# Minibinder replacements against a gamma-glutamylcyclotransferase

The target was gamma-glutamylcyclotransferase from a Deltaproteobacteria bacterium.

Target sequence: MARRPRSQTRVKSGGQRPARLFVYGTLRDAERLAAVIGAASAWRQLGAATIRGRLYDLGPYPAARPGRNPSERVRGVVFEFADGAAALLPLDEYEETVATGLYARRRTRARLAAGRTLAAWFYVYRRPVRGLPRIASGDWSQRR

Starting minibinder: MIKISTMPFGMTEEDLKKEGLTLSPEMPAEYKDKNGKKRKATIAFVRDKNGNIVESWPVPDDQ

Predicted structure:
Amino acid sequence: MARRPRSQTRVKSGGQRPARLFVYGTLRDAERLAAVIGAASAWRQLGAATIRGRLYDLGPYPAARPGRNPSERVRGVVFEFADGAAALLPLDEYEETVATGLYARRRTRARLAAGRTLAAWFYVYRRPVRGLPRIASGDWSQRR
Amino acid sequence: MIKISTMPFGMTEEDLKKEGLTLSPEMPAEYKDKNGKKRKATIAFVRDKNGNIVESWPVPDDQ
């Protein structure tokens, strides 16, 4: 067996890796997103989108839960970050994913209004939703 | 002065003009470099005609 020497010159694949995030609550406001992300990453809007799930009203912000029913959808926007690892750090903090586990980041498939479906992250509410008002439209911006 | 050539998504000045978009270097920010040292940057934005931010990227101030 040829032994592989320990080499300080082995190829690394460490560059930036893009990530996409589906947002359905306060981060739909790009000014808020900018304040959260700061200098951590470049980003752009990819557009309006939906995912499967249900949306609940916590008062000052929404709670999304994933679902399997294709007719139950949550409406939002997809953003793309040039450096996903860097962007997700302040986003996880904003969603209290690390400190309290209030939201957890999960993979989903987002359907863009333009017709494409793509993989994206989103923040799943981790506390019980029983007894919370459901936002039947799935659209936080129209919840009245 | 921030140039559109610093943006990573390939938008040109012609694209800005054609789509009615504006570039504004608006927000000071900090980041940590690879050594953990805090550094300053200016966040550039591209906004549509309604003022909505459609793209954003940092430009280090000491570059």

All structures were computer models, and every effect on binding was predicted from them rather than measured.

## F9L+F45Y

Mutant F9L+F45Y behaved in the predictions as a weaker binder than the starting design, which remained the template. The binder's loop residue Phe9 had rested against target Ala42, Trp43, Arg44 and Ala82, whereas Leu9 found no stable partner and the binder shifted. Tyr45 met target Ala34 as Phe45 had, making the missing ring at position 9 the likelier cause.

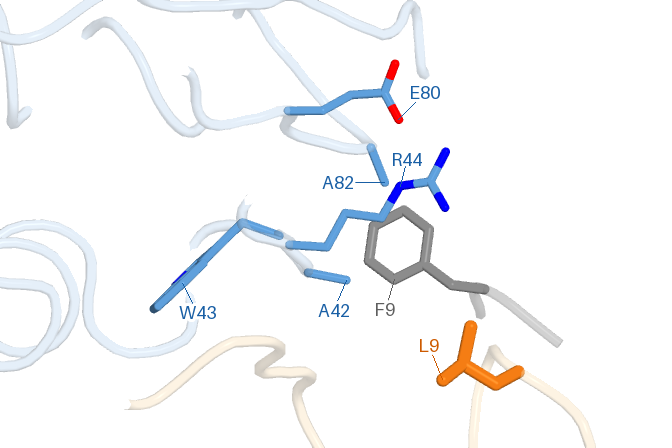
F9L, with the old side chain gray, the new one orange, and target residues including Trp43, Arg44 and Ala82 blue. The close-ups each come from a single predicted structure, whose polar contacts are dashed; the text goes by what most predictions agree on, which may be fewer bonds.

## R47S+P58F

With R47S+P58F, the binder was predicted to hold the target far less tightly. In the template, Arg47 formed a salt bridge with target Glu31, and Pro58 sat against target Ala39 and Ala42. Serine lacks the charge, and phenylalanine may have been too bulky, but the mutant could not be placed reliably enough to check either explanation.

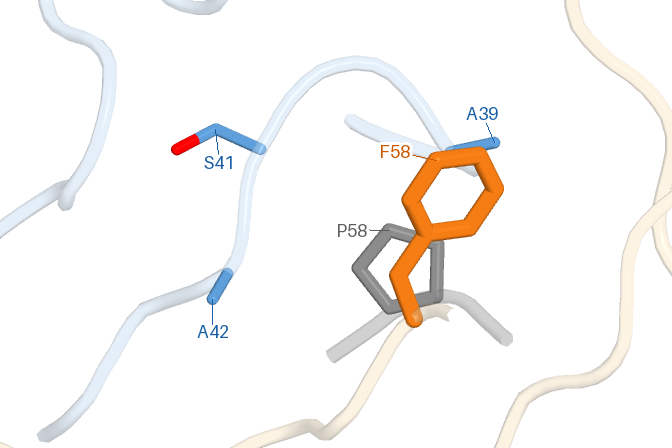
P58F laid onto the template's pose, with target Ala39, Ser41 and Ala42.

## F9M+I53V+V54T

The binder was modified through F9M+I53V+V54T, and its computed affinity fell. Met9 kept none of Phe9's contacts, and the binder moved. The shorter Val53 still reached target Ala30 and Trp43 but no longer Glu31. Thr54 preserved the strand's hydrogen bond to target Gln45, which used only backbone atoms. Lost packing at positions 9 and 53 could both have contributed.

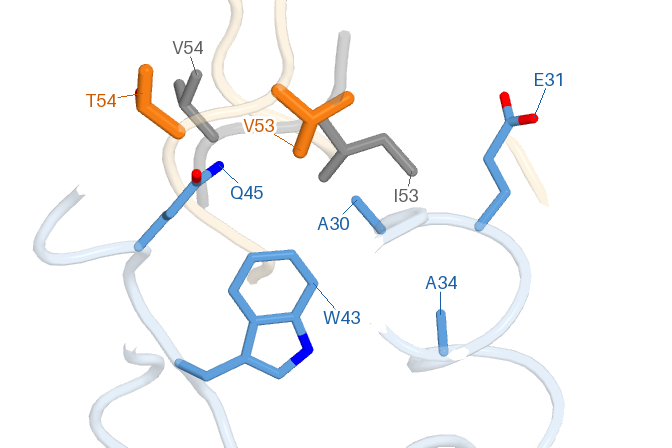
I53V and V54T near target Ala30, Glu31, Trp43 and Gln45.

## M27T+S56Y

Relative to the template, M27T+S56Y was predicted to be highly detrimental to binding. Ser56, in the binder's third strand, paired its backbone with target Trp43. Tyr56 kept that bond and also reached target Ala34, Ile37 and Gly38, but the binder shifted and its Trp57 left target Ala42. Thr27 lost only marginal contacts. The large ring may have displaced the strand despite touching more surface.

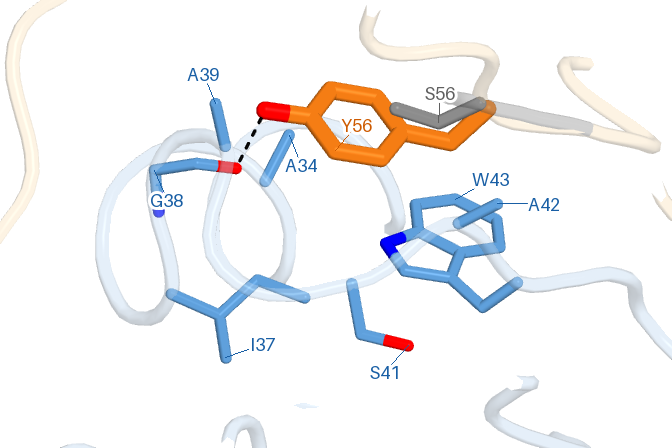
S56Y among target Ala34, Ile37, Gly38 and Trp43.

## M7F+E55G+W57I

When it came to M7F+E55G+W57I, predicted binding got better, and this mutant became the template. Phe7 had no lasting target contact, while Gly55 and Ile57 only grazed target Arg44 and Ala42, respectively, where their predecessors had packed.

Elsewhere, binder Phe9 extended its contacts to target Glu80 and Phe81, and binder Ala29 met target Gly38. The Arg47 salt bridge and binder Ile53's hydrogen bond to target Gln45 were lost. Trimming the third strand perhaps let Phe9 settle more fully, although no single replacement could be credited.

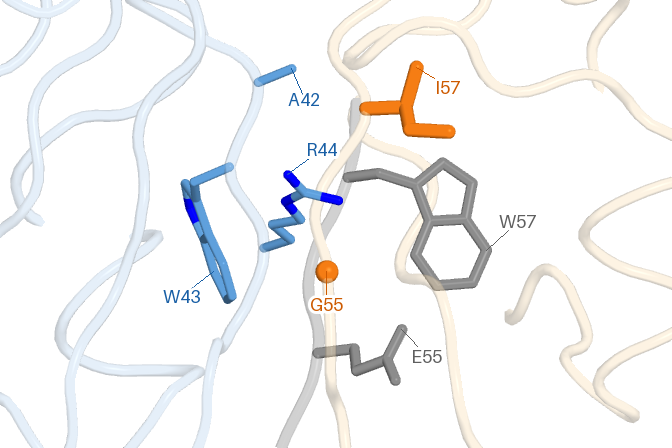
E55G and W57I beside target Ala42, Trp43 and Arg44.

## M27W+A29L+E30L

Mutant M27W+A29L+E30L was modelled as a compromised binder relative to the new template. Each of these first-strand positions gave something up: Trp27 lost target Ala34, Leu29 kept target Gly38 but lost Ala39, and Leu30 lacked Glu30's backbone hydrogen bond to target Ala39. The new hydrophobic side chains may have disturbed how the strand lay along the target loop.

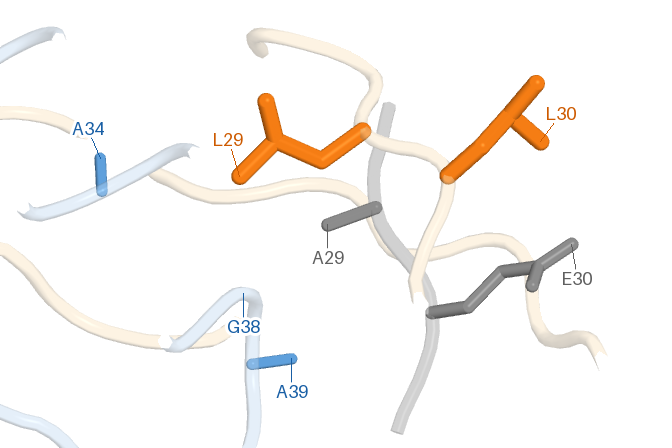
A29L and E30L with target Ala34, Gly38 and Ala39.

## F9L+E30R+S56P

With F9L+E30R+S56P, the binder appeared in the predictions to bind much less tightly. No dependable arrangement of the complex emerged. Proline lacks an amide hydrogen and fits strands poorly, so it could have broken position 56's pairing with target Trp43. The mutant also removed the Phe9 ring and reversed the charge at binder position 30, leaving the cause unresolved.

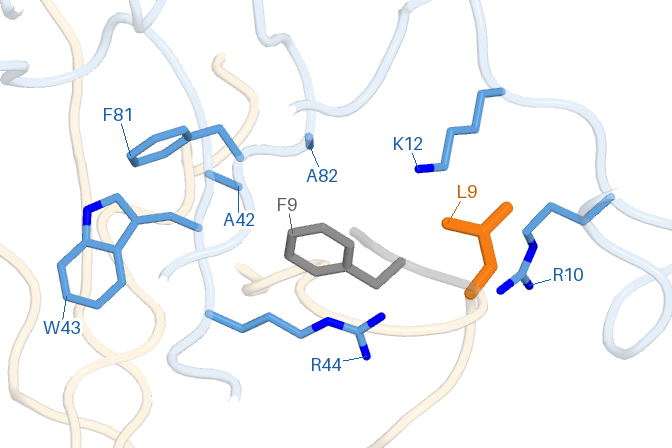
F9L laid onto the template's pose, near target Trp43, Arg44, Phe81 and Ala82.

## I57M

The binder was altered through I57M alone, and its predicted affinity dropped. Both side chains merely brushed target Ala42, so the contacts did not explain the result. One possibility was that the beta-branched isoleucine supported the strand better than flexible methionine.

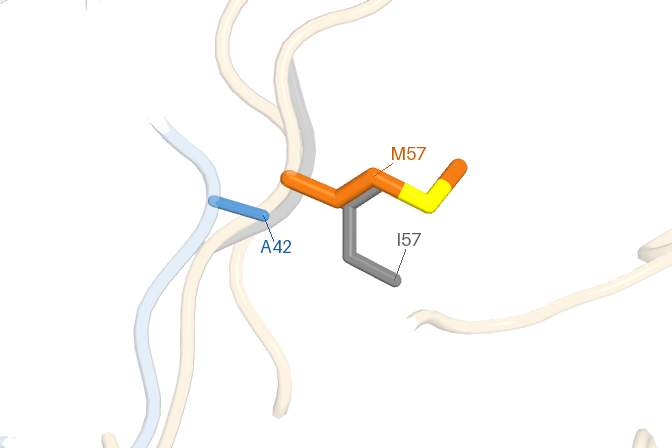
I57M next to target Ala42.

## F9Y+R47T

F9Y+R47T was expected to be strongly detrimental to binding compared with the template. Tyr9 differed only by a hydroxyl, yet it left the site between target Arg44 and Ala82. The binder repositioned, with its Phe7 now against target Trp43 and Arg44. Thr47 lost just a faint contact with target Glu31, which pointed toward position 9 without isolating it.

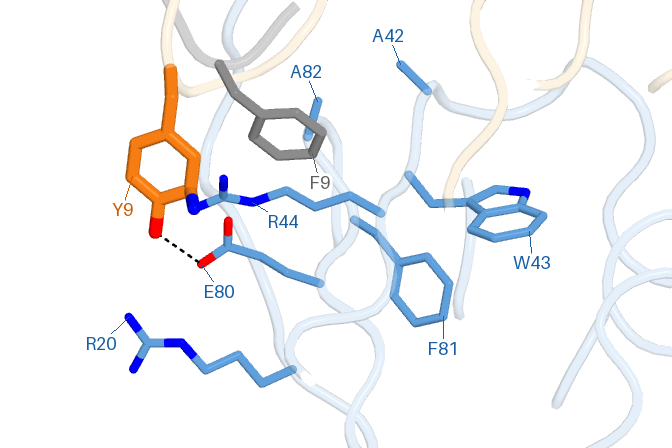
F9Y with target Trp43, Arg44, Glu80, Phe81 and Ala82.

## F9S+P58G

As for F9S+P58G, computed binding got much worse. Ser9 only skimmed target Arg44, Gly58 lost proline's contacts with target Ala39, Ser41 and Ala42, and the binder changed position. Removing side-chain bulk at both sites probably left too little surface to seat it.

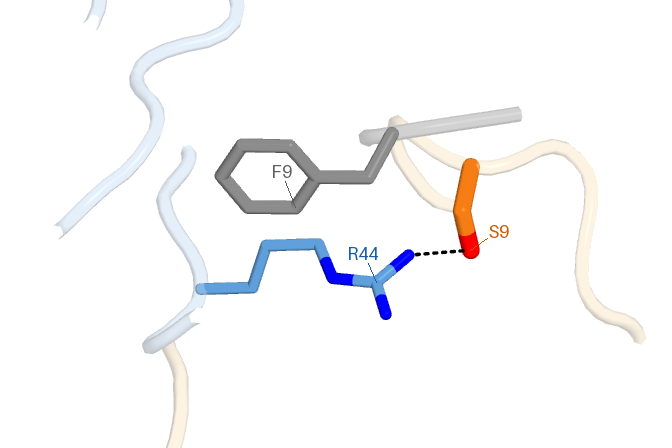
F9S near target Arg44, with the old binder laid onto the new pose.

## F9M+A29L+I43T

Mutant F9M+A29L+I43T behaved computationally as a severely compromised binder. In a shifted complex, Met9 retained only target Ala82, suggesting that a flexible hydrophobic chain was a poor substitute for a flat ring. Leu29 traded target Ala39 for Ala34, and Thr43, in the second strand, lost isoleucine's contact with target Gly38.

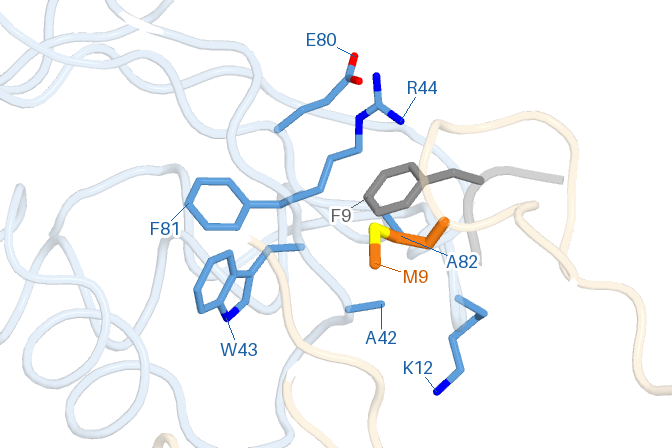
F9M with target Ala42, Trp43, Arg44 and Ala82.

## F9Y+I57L

With F9Y+I57L, the binder was predicted to attach far less tightly. Tyr9 touched target Phe81 and Ala82 and hydrogen-bonded to the Ala82 backbone, but it lost target Ala42, Trp43, Arg44 and Glu80 as the binder moved. The new bond apparently could not repay the lost packing. Leu57 stayed peripheral, though it too may have carried a cost, as methionine had there.

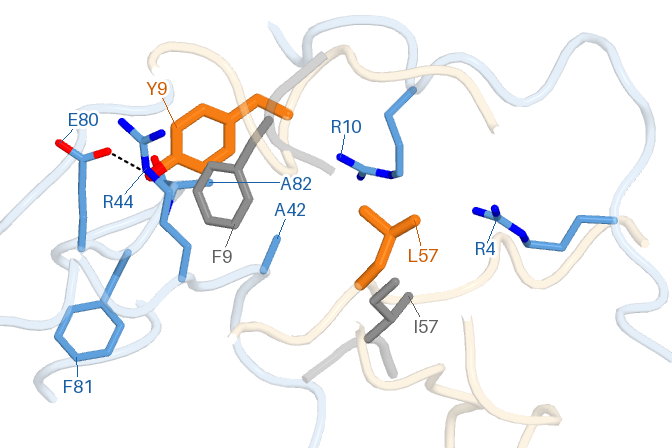
F9Y and I57L with target Ala42, Arg44, Phe81 and Ala82.

## P58S

The binder was modified through P58S, and its predicted affinity rose. Pro58 had leaned on target Ala39, Ser41 and Ala42. Ser58 stayed against Ala39 and formed hydrogen bonds to the target backbone at Ala39 and Ala42, while binder Tyr31 gained target Ala40 and binder Ser56 added a hydrogen bond to target Trp43.

A loop of small residues leaves its backbone accessible, which probably suited a compact hydrogen-bond donor. Proline, glycine and phenylalanine offer no such side chain. Ser58 joined the template.

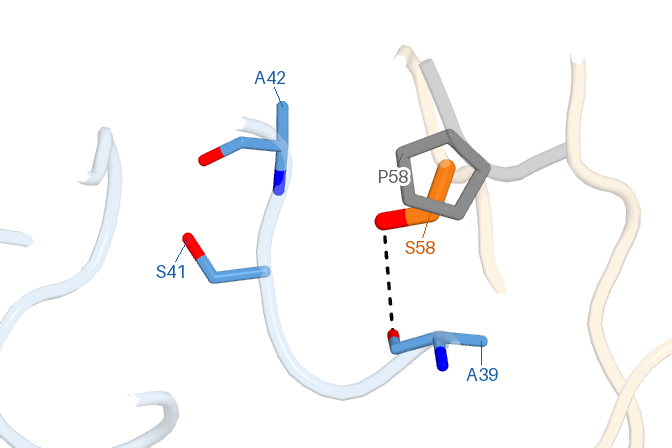
P58S beside target Ala39, Ser41 and Ala42.

## T6D+D15E

Relative to that template, T6D+D15E was predicted to be beneficial for binding, and both replacements were kept. Neither loop position 6 nor helix position 15 held a steady contact with the target, before or after. Binder Pro8 gained target Ala82 and binder Arg47 recovered its salt bridge to target Glu31, while Ser56's added hydrogen bond disappeared. The benefit seemed indirect and could not be assigned to either replacement.

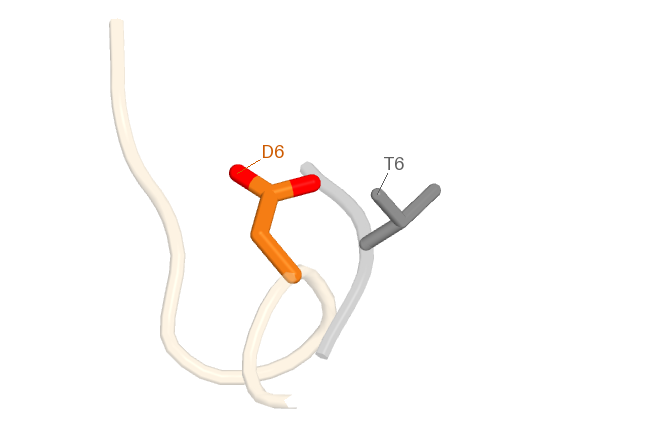
T6D, with no target residue close enough to be drawn.

## F9H+V54L

When it came to F9H+V54L, modelled binding got far worse. His9 hydrogen-bonded to target Arg44 and Glu80 but packed only against Arg44. Leu54 maintained the backbone pairing with target Gln45. Polar bonds at position 9 again seemed a poor exchange for broad nonpolar contact, although a cost from Leu54 could not be excluded.

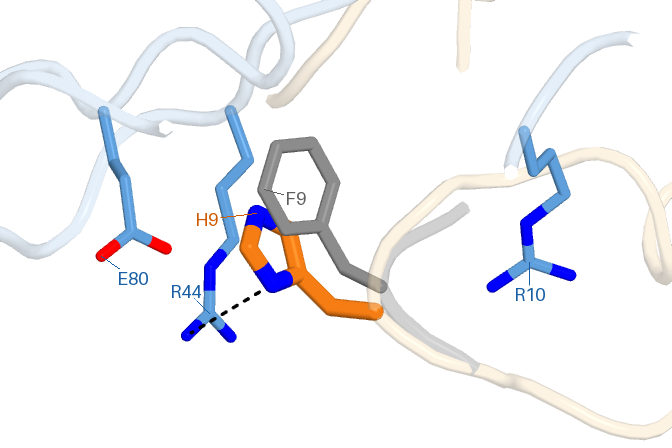
F9H near target Arg44 and Glu80, with the old binder laid onto the new pose.

## A29I+Y31I

Mutant A29I+Y31I was modelled as a greatly weakened binder. Ile29 reached target Gly38, but Ile31 covered only target Ala39, where tyrosine had also covered Ala40. Target Ala39 additionally lost its backbone bond with binder Glu30 and its contact with binder Ile43. The branched side chains may have pushed the first strand out of alignment.

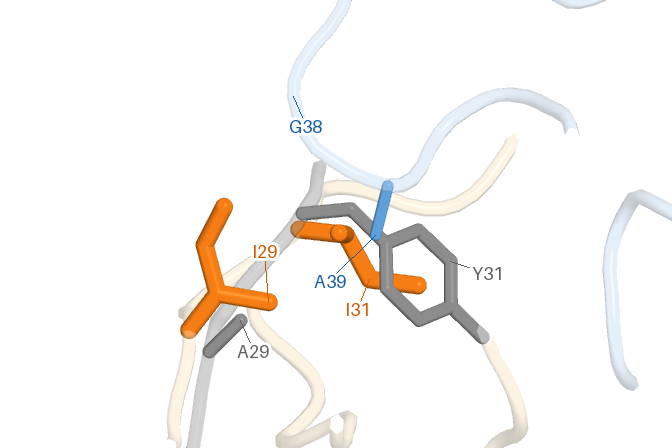
Y31I and A29I near target Gly38 and Ala39, with the old binder laid onto the new pose.

## S58P

With S58P, the binder was computed to bind much less tightly. Proline regained its earlier packing against target Ala39, Ser41 and Ala42, but serine's hydrogen bond to the Ala39 backbone vanished and the binder shifted. This single reversal supported the inference that the hydrogen bond was worth more here than proline's packing.

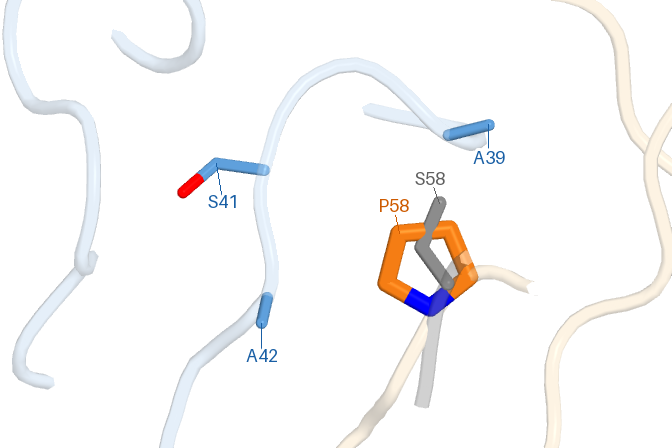
S58P with target Ala39, Ser41 and Ala42.

## F9W+I53H+S56F

The binder was changed through F9W+I53H+S56F, and its predicted affinity fell sharply. Trp9, despite its size, reached only target Trp43 and Arg44. His53 lost target Trp43, and the Arg47 salt bridge broke. Phe56 kept the backbone pairing and spread onto target Ala34, Gly38 and Ala39, but, as with Tyr56, added contact did not rescue the mutant. Poor fit at any of the three positions could have been responsible.

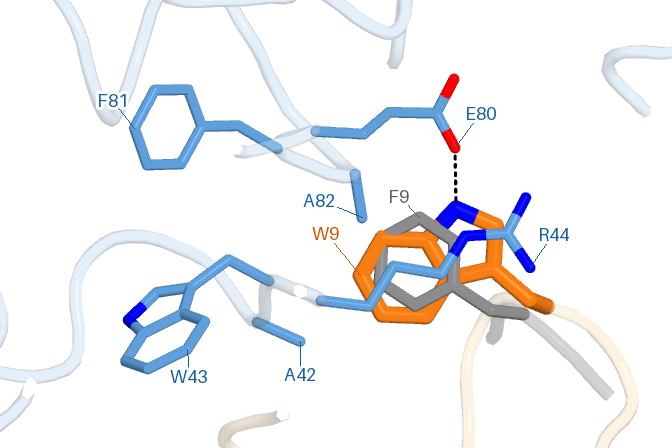
F9W with target Trp43, Arg44, Glu80, Phe81 and Ala82.

## The resulting design

The best design carried T6D+M7F+D15E+E55G+W57I+P58S. It was predicted to bind far better than the starting minibinder, and its interface was modelled with confidence.

Final sequence: MIKISDFPFGMTEEELKKEGLTLSPEMPAEYKDKNGKKRKATIAFVRDKNGNIVGSISVPDDQ

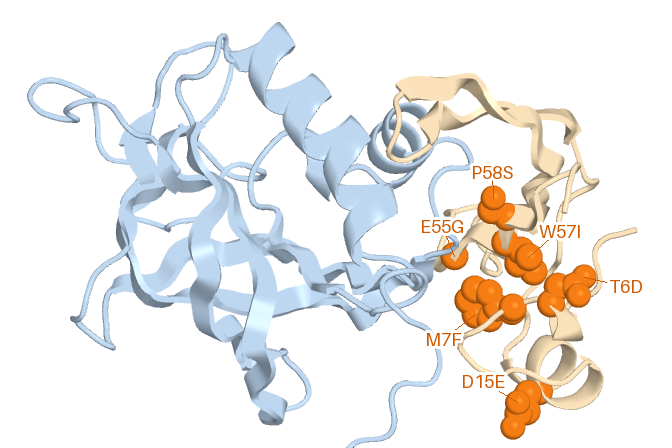
The final complex, with the target pale blue, the binder pale orange and side chains that differ from the start as orange spheres.

## What the predictions favored

The predictions favored phenylalanine at binder position 9, spanning target Ala42 to Arg44 and Glu80 to Ala82. Leucine, methionine, serine, histidine, tyrosine and tryptophan all appeared in poorer mutants, though always alongside other replacements. The best-isolated preference was for serine over proline at binder position 58, where a small hydroxyl side chain could bond to the backbone of target Ala39.

Backbone hydrogen bonds framed the interface, joining binder Glu30, Val54 and Ser56 to target Ala39, Gln45 and Trp43, respectively. Around them, the binder's aromatic and aliphatic side chains supplied packing: Tyr31 and Ile43 on target Ala39, Phe45 on target Ala34, and Ile53 on target Trp43. Binder Arg47 offered a positive charge to target Glu31, although one improvement came despite losing that bridge.

The favored third strand was compact, with Gly55, Ser56 and Ile57, the last preferred to methionine. On the evidence of combined replacements, the things to avoid were aromatic rings or proline at position 56 and first-strand changes that cost the backbone bond to target Ala39. Extra contacts gave no net predicted benefit when Phe9's packing or that backbone bond was lost.